# Mutating a minibinder against a lasso peptide biosynthesis B2 protein

A phenylalanine on one of the target's strands was the landmark of this site, with side chains from both interface helices of the starting binder gathered around it. The target was the lasso peptide biosynthesis B2 protein from Halomonadaceae (possibly one domain of it), and the binder had 65 residues in three helices. All structures and binding effects here were computed, not measured, and may be mistaken.

Target sequence: MELTMLKTLRRFVRLPWHRKALLLESSLWLALAWVLVRGLPFRFWSRWLGHQAAGEVELDAVDRDSRALEICWSIRALNSRMGEPFTCLMLAMAAQWMMHRRRISSCLVLGTLTEQDAQRRPTFKAHAWVRDAGGVILGHQDEPYVALSSFVRCYPVRERAA

Starting binder: MTFEESLRRLREAYDAGDAAAVAFYVWQLQELIPDGVSEEDLRRAHEIVALFTEALEELIRRRRR

Each variant was built on and compared with the template, meaning the best design up to that point. Mutated residues are always the binder's, and the residues they touch are the target's.

## F24Y and V26Y

On binder helix 2, Phe24 sat among Val37, Phe42, Trp45 and Leu89, while Val26 touched Thr112, Phe124 and Ala126. With tyrosine at both positions, the variant ranked lower and could not be placed reliably. A hydroxyl in the greasy pocket or extra bulk against the strands could have been responsible.

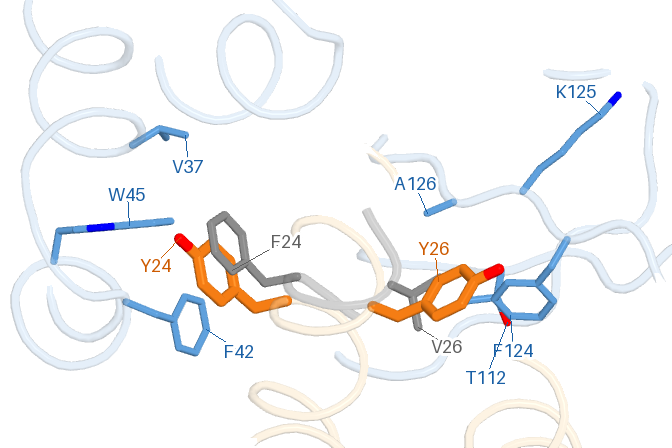
F24Y and V26Y near Phe42, Trp45 and Phe124, with old side chains in gray, new ones in orange and target residues in blue. These views use one predicted model apiece and draw its polar contacts as dashes; the text counts only contacts that most of the models share.

## A21W and A45S

Ala21 rested on Phe42, and Ala45 of helix 3 on Phe124. The pair of mutations was predicted to be very harmful, and no dependable binding mode emerged. Tryptophan may not have fitted where a methyl group had, though the more polar serine could also have contributed.

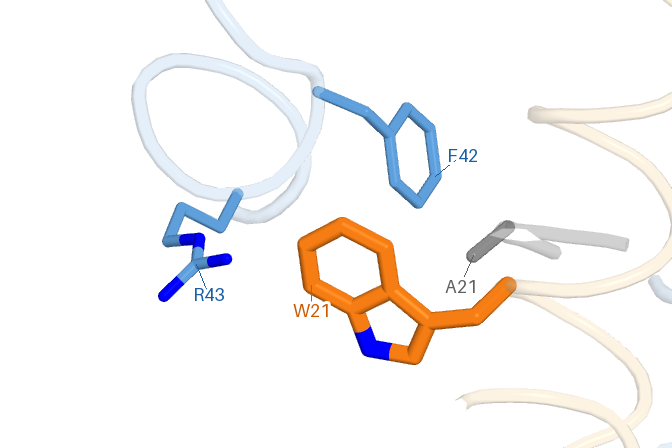
A21W beside the target's Phe42 and Arg43.

## V22S, W27Y and E31D

Val22 grazed Leu148, Trp27 lay against Thr87, Cys88, Leu89 and Ala126, and Glu31 formed a salt bridge with Arg38. This variant was a poorer predicted binder, with an uncertain placement. Aspartate's shorter reach may have strained the salt bridge, but three simultaneous changes left the cause open.

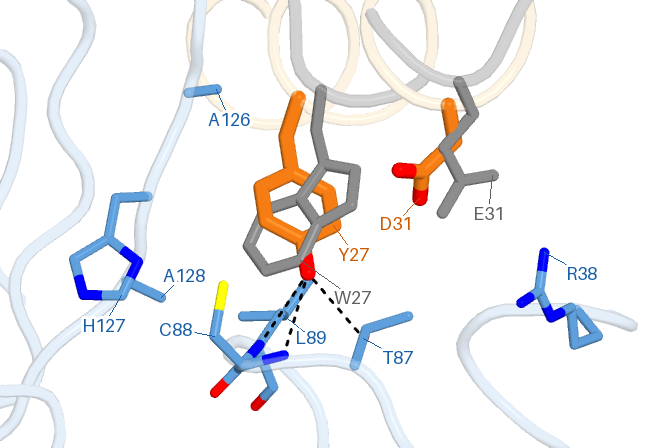
W27Y and E31D with Arg38, Thr87, Leu89 and Ala126.

## A20Y

Ala20 was tucked against Phe42 and Phe151. Tyrosine here was expected to give a weaker binder. The model found no convincing complex, and since this was the only mutation, the likeliest reading was that a large ring had no room beside those two aromatics.

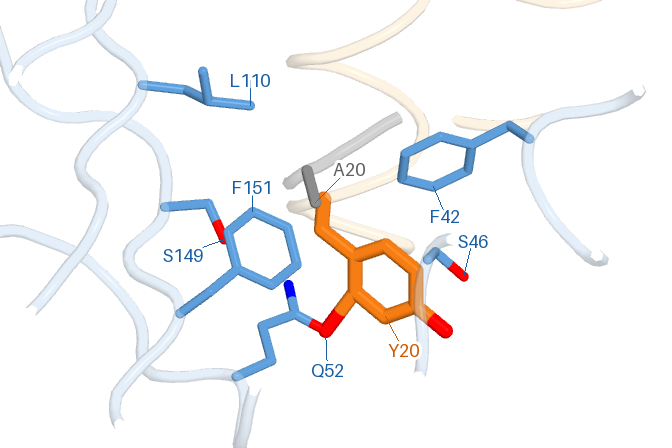
A20Y near Phe42, Gln52 and Phe151.

## L56V

Leu56, on helix 3, leaned on Leu148. The valine variant ranked higher and became the template. Val56 kept that contact, while the binder's Glu39 gained a salt bridge with Arg121, its His46 reached Thr123 and its Val49 reached Phe124, although its Trp27 left Ala126. The shorter side chain may have let helix 3 settle better along the strands.

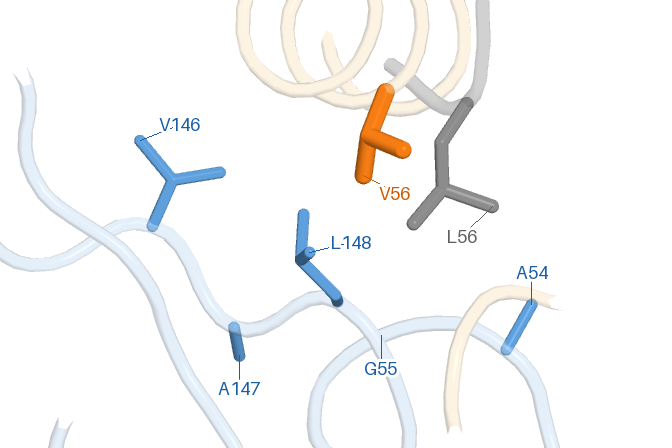
L56V with Val146, Ala147 and Leu148.

## A20N, A50V, V56A and R64F

Ala20 touched Phe42 and Phe151, Ala50 touched Thr114, Val56 met Leu148, and Arg64 brushed the target's Glu56. The combination ranked far worse and had no trustworthy pose. A polar amide in the close quarters at position 20 was one suspect, and reduced packing at 56 another.

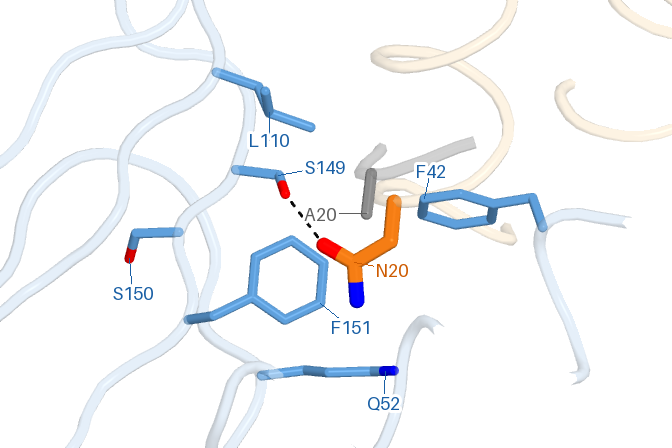
A20N among Phe42, Gln52 and Phe151.

## I33R and H46D

Ile33, in a binder loop, touched Phe124. His46 hydrogen-bonded to the Glu115 backbone and lay against Pro122, Thr123 and Phe124. Together the mutations were predicted to be harmful. Arg33 still reached Phe124, but Asp46 kept only Pro122, and the salt bridge from binder Glu31 to Arg38 disappeared. The lost contacts pointed to aspartate, which lacks histidine's ring and its hydrogen-bond donor.

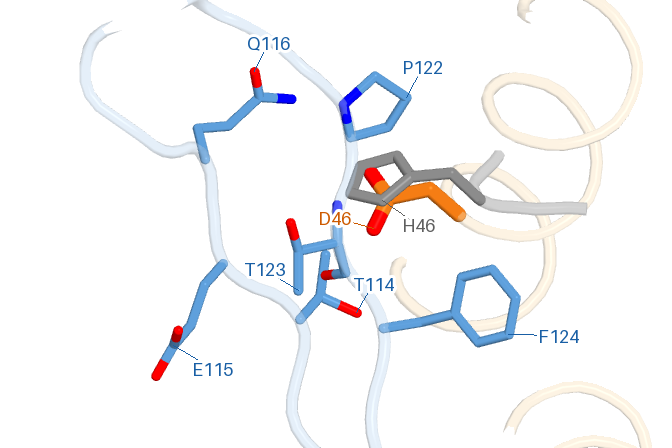
H46D beside Glu115, Pro122, Thr123 and Phe124.

## A21G, F24L, Q30E and L42E

Ala21 touched Phe42, and Phe24 touched Phe42, Trp45 and Leu89. Gln30 lay against Lys125 and hydrogen-bonded to the Ala126 backbone, while the binder's Leu42 met Arg121 and Phe124. The variant was expected to be a much weaker binder, and its position on the target was unresolved. It gave up nonpolar surface and glutamine's donor group at once, so no single loss could be blamed.

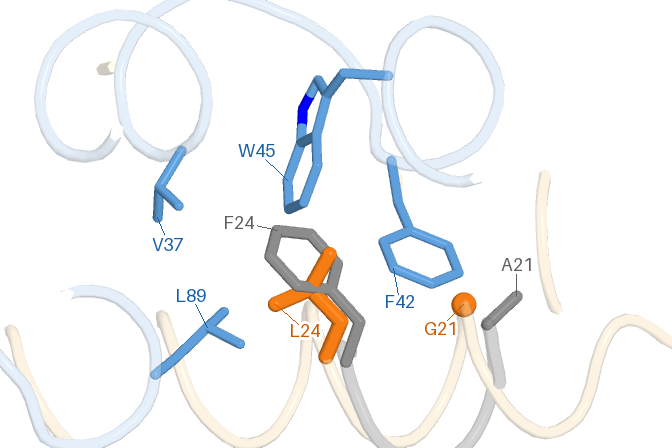
F24L and A21G with Val37, Phe42, Trp45 and Leu89.

## A20E and V26I

Ala20 faced Phe42 and Phe151, and Val26 faced Thr112, Phe124 and Ala126. This variant ranked far lower, with no credible docking. Both mutations added bulk at close contacts, and glutamate probably also paid for bringing a charge into an aromatic patch.

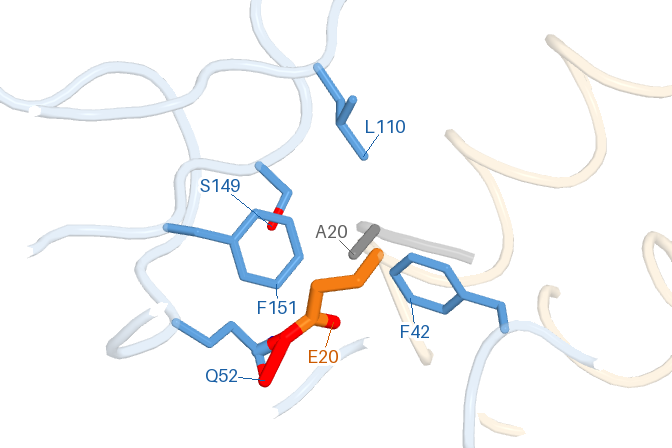
A20E near Phe42, Leu110 and Phe151.

## A20P, L42G, E57Q and R64I

In the template, Ala20 met Phe42 and Phe151, Leu42 met Arg121 and Phe124, Glu57 lay on Val146, and Arg64 skimmed Glu56. The result was a much poorer predicted binder. The pose shifted: Pro20 touched Phe42 and Gln52, Gly42 hardly reached Phe124, Gln57 moved to Ala54, and Ile64 grazed Gln52. The binder's Ala19 and Ala23 both came off Leu148, and Ala23 off Leu110 too, suggesting that the start of helix 2 had been unseated.

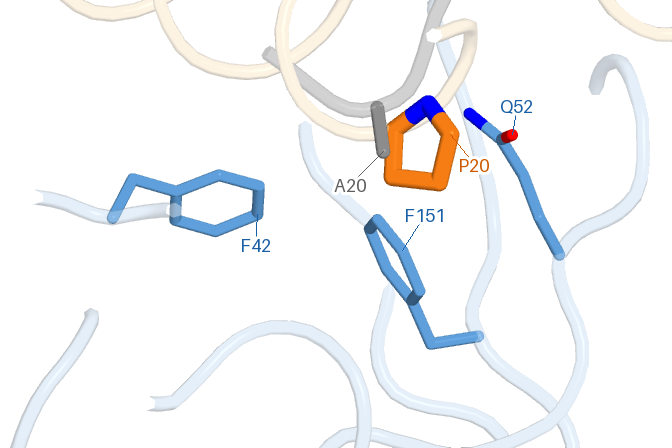
A20P with Phe42, Gln52 and Phe151, the old binder laid onto the new pose.

## W27L and A50R

Trp27 now lay against Val37 and Thr87, and Ala50 against Thr114. These mutations were predicted to be helpful, and both entered the template. Leu27 nestled against Leu89, Ala126 and His127, whereas Arg50 only brushed Thr114. The binder's Gln30 traded its packing on Lys125 for Ala126. Leucine may have fitted this spot better than a broad ring, though it was not tested alone.

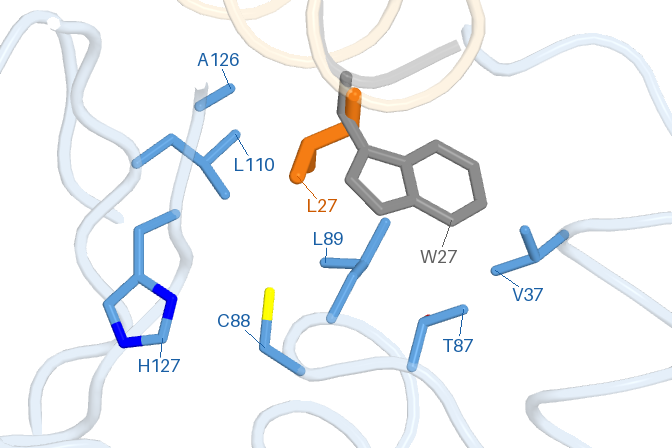
W27L among Thr87, Leu89, Ala126 and His127.

## V26A, Q28M, I33R and V49I

Val26 touched Thr112, Phe124 and Ala126, Gln28 skimmed Val37 and Arg38, Ile33 touched Phe124, and Val49 lay across Thr112, Thr114 and Phe124. The variant ranked better, so all four mutations were kept. Ala26 withdrew to light contact, Ile49 retained valine's partners, and Met28 settled on Val37. Arg33 had no lasting target contact, and the binder's Ala45 came off Phe124.

Positions 26 and 49 faced the same patch, so shrinking one while enlarging the other may have improved the fit. The return of I33R also strengthened the suspicion that H46D had caused the earlier setback.

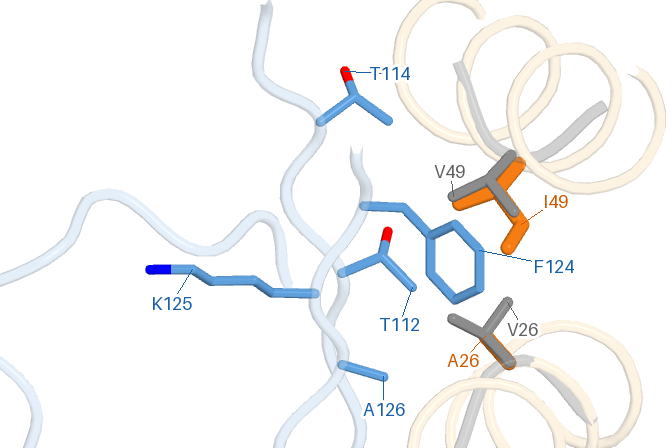
V49I and V26A over Thr112, Thr114, Phe124 and Ala126.

## M28Q

Met28, which rested on Val37, was reverted to glutamine. The change was predicted to be harmless but brought no gain, and the template kept methionine. Gln28 only skimmed Val37 and Arg38, so packing here seemed to matter little, and the preceding improvement probably came from the other mutations.

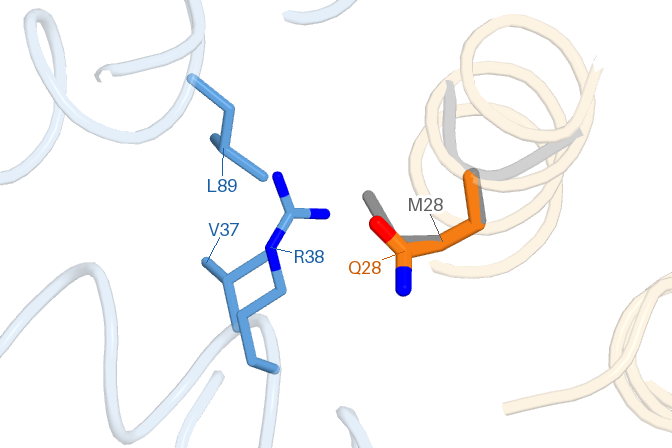
M28Q next to Val37, Arg38 and Leu89.

## S6A, L10F and F52V

Ser6 and Leu10, on helix 1, made no sustained contact with the target, while Phe52 on helix 3 pressed on Leu148. The variant was expected to be a stronger binder and took over as the template. Ala6 and Phe10 stayed off the target, and Val52 still met Leu148. The binder's Phe24 picked up Val37, and its Tyr25 gained a hydrogen bond to the Phe42 backbone, though its Ala19, His46 and Arg50 each gave up a contact.

As with L56V, a smaller residue over Leu148 may have allowed better seating, but the helix 1 mutations could have helped indirectly.

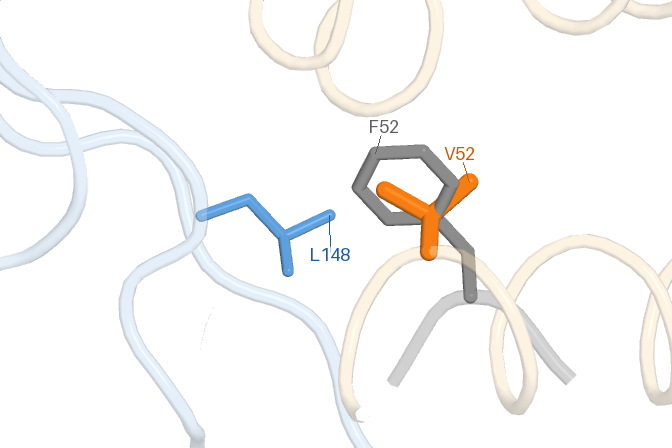
F52V against Leu148.

## F24W

Phe24 occupied the pocket formed by Val37, Phe42, Trp45 and Leu89. Tryptophan made a far poorer predicted binder. It touched the same residues, but the binder's Tyr25 lost both its hydrogen bond and its packing with Phe42, and its Met28 left Val37. New contacts with Lys125 and Phe124 did not compensate. The larger ring probably propped helix 2 away from the target's helices.

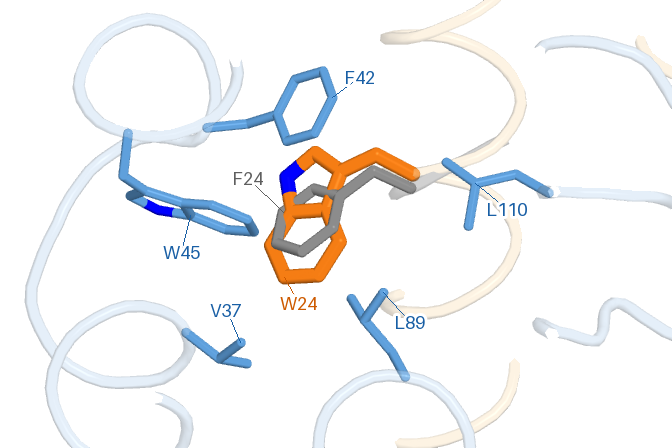
F24W with Val37, Phe42, Trp45 and Leu89.

## F10L, Y14F, A23G and T53A

Phe10 and Tyr14 lay away from the interface, Ala23 touched Leu110 and Leu148, and Thr53 touched Val146. This variant ranked about level with the template and was not adopted. Gly23 made only faint contact, Ala53 kept Val146, and the binder's Ala19 regained Leu148 as its Tyr25 lost the hydrogen bond. Small residues seemed acceptable at 23 and 53, and neither Phe10 nor that bond looked essential, although opposing effects may have cancelled.

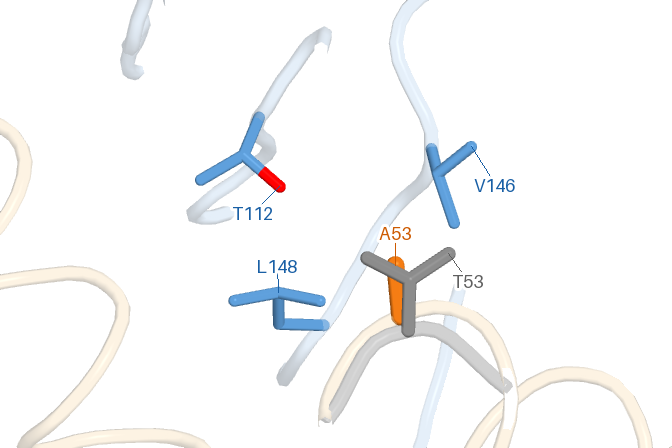
T53A near Thr112, Val146 and Leu148.

## A23L, Y25I, Q30F and R43L

Ala23 sat against Leu110 and Leu148, and the binder's Arg43 against Pro122. Tyr25 and Gln30 hydrogen-bonded to the backbones of Phe42 and Ala126, respectively. This more hydrophobic variant ranked much worse and yielded no reliable complex. Leucine may have overfilled position 23, and the new side chains at 25 and 30 could not form hydrogen bonds.

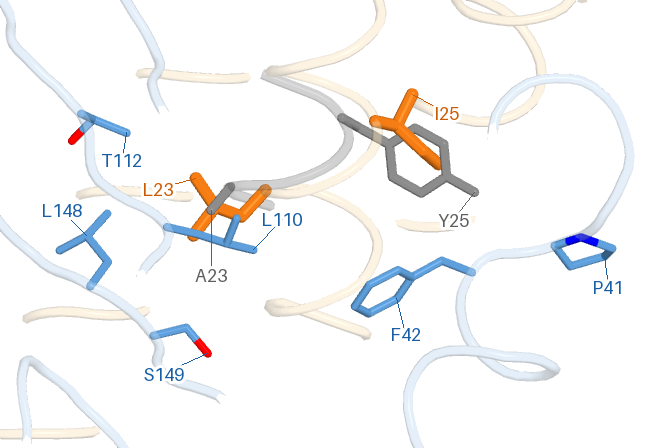
A23L and Y25I with Phe42, Leu110 and Leu148.

## A19G, A23R, L29M and E57N

Ala19 brushed Leu148, Ala23 touched Leu110 and Leu148, Leu29 lay on Phe124, and Glu57 on Val146. The set was predicted to be severely harmful, leaving the pose undetermined. A long, charged arginine facing those leucines was the most plausible cause, though it was not isolated.

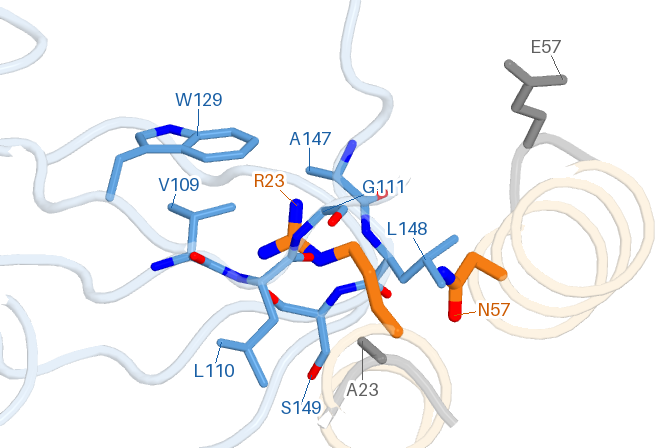
A23R and E57N near Leu110, Ala147 and Leu148, the variant laid onto the earlier design's pose.

## The best design

The best design was the template formed by S6A, L10F and F52V, which also carried L56V, W27L, A50R, V26A, Q28M, I33R and V49I. It ranked far higher than the starting binder and had a confidently predicted interface.

Final binder: MTFEEALRRFREAYDAGDAAAVAFYALMLQELRPDGVSEEDLRRAHEIIRLVTEAVEELIRRRRR

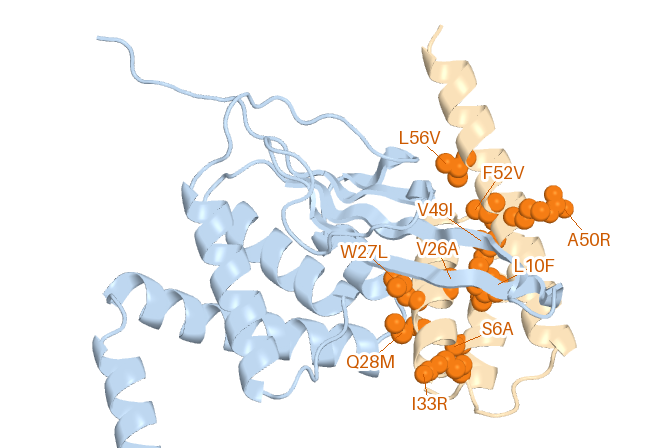
The whole final complex, with the target in pale blue, the binder in pale orange and side chains that differ from the start as orange spheres.

## What the target wants from a binder

On binder helix 2, the predictions favored phenylalanine at 24, in the pocket of Val37, Phe42, Trp45 and Leu89, and leucine at 27, against Leu89, Ala126 and His127. Around these they favored small residues: alanine at 20 and 21 by Phe42, at 23 by Leu110 and Leu148, and at 26 by the strands. Position 28 accepted either methionine or glutamine.

Along the target's strands they favored moderately sized aliphatic side chains, with binder Leu29 and Ile49 on Phe124 and valines at 52 and 56 on Leu148. The best design also retained binder Gln30 and His46, which hydrogen-bonded to the target's backbone, and Glu31, which paired with Arg38.

The clearest things to avoid were tryptophan at 24 and tyrosine at 20, each tested alone. With less certainty, because the mutations came in groups, the predictions also disfavored polar residues or proline at 20, added bulk at 21, 23 or 26, and aspartate at 46. Overall, they favored a close fit of modest side chains around one well-matched aromatic anchor.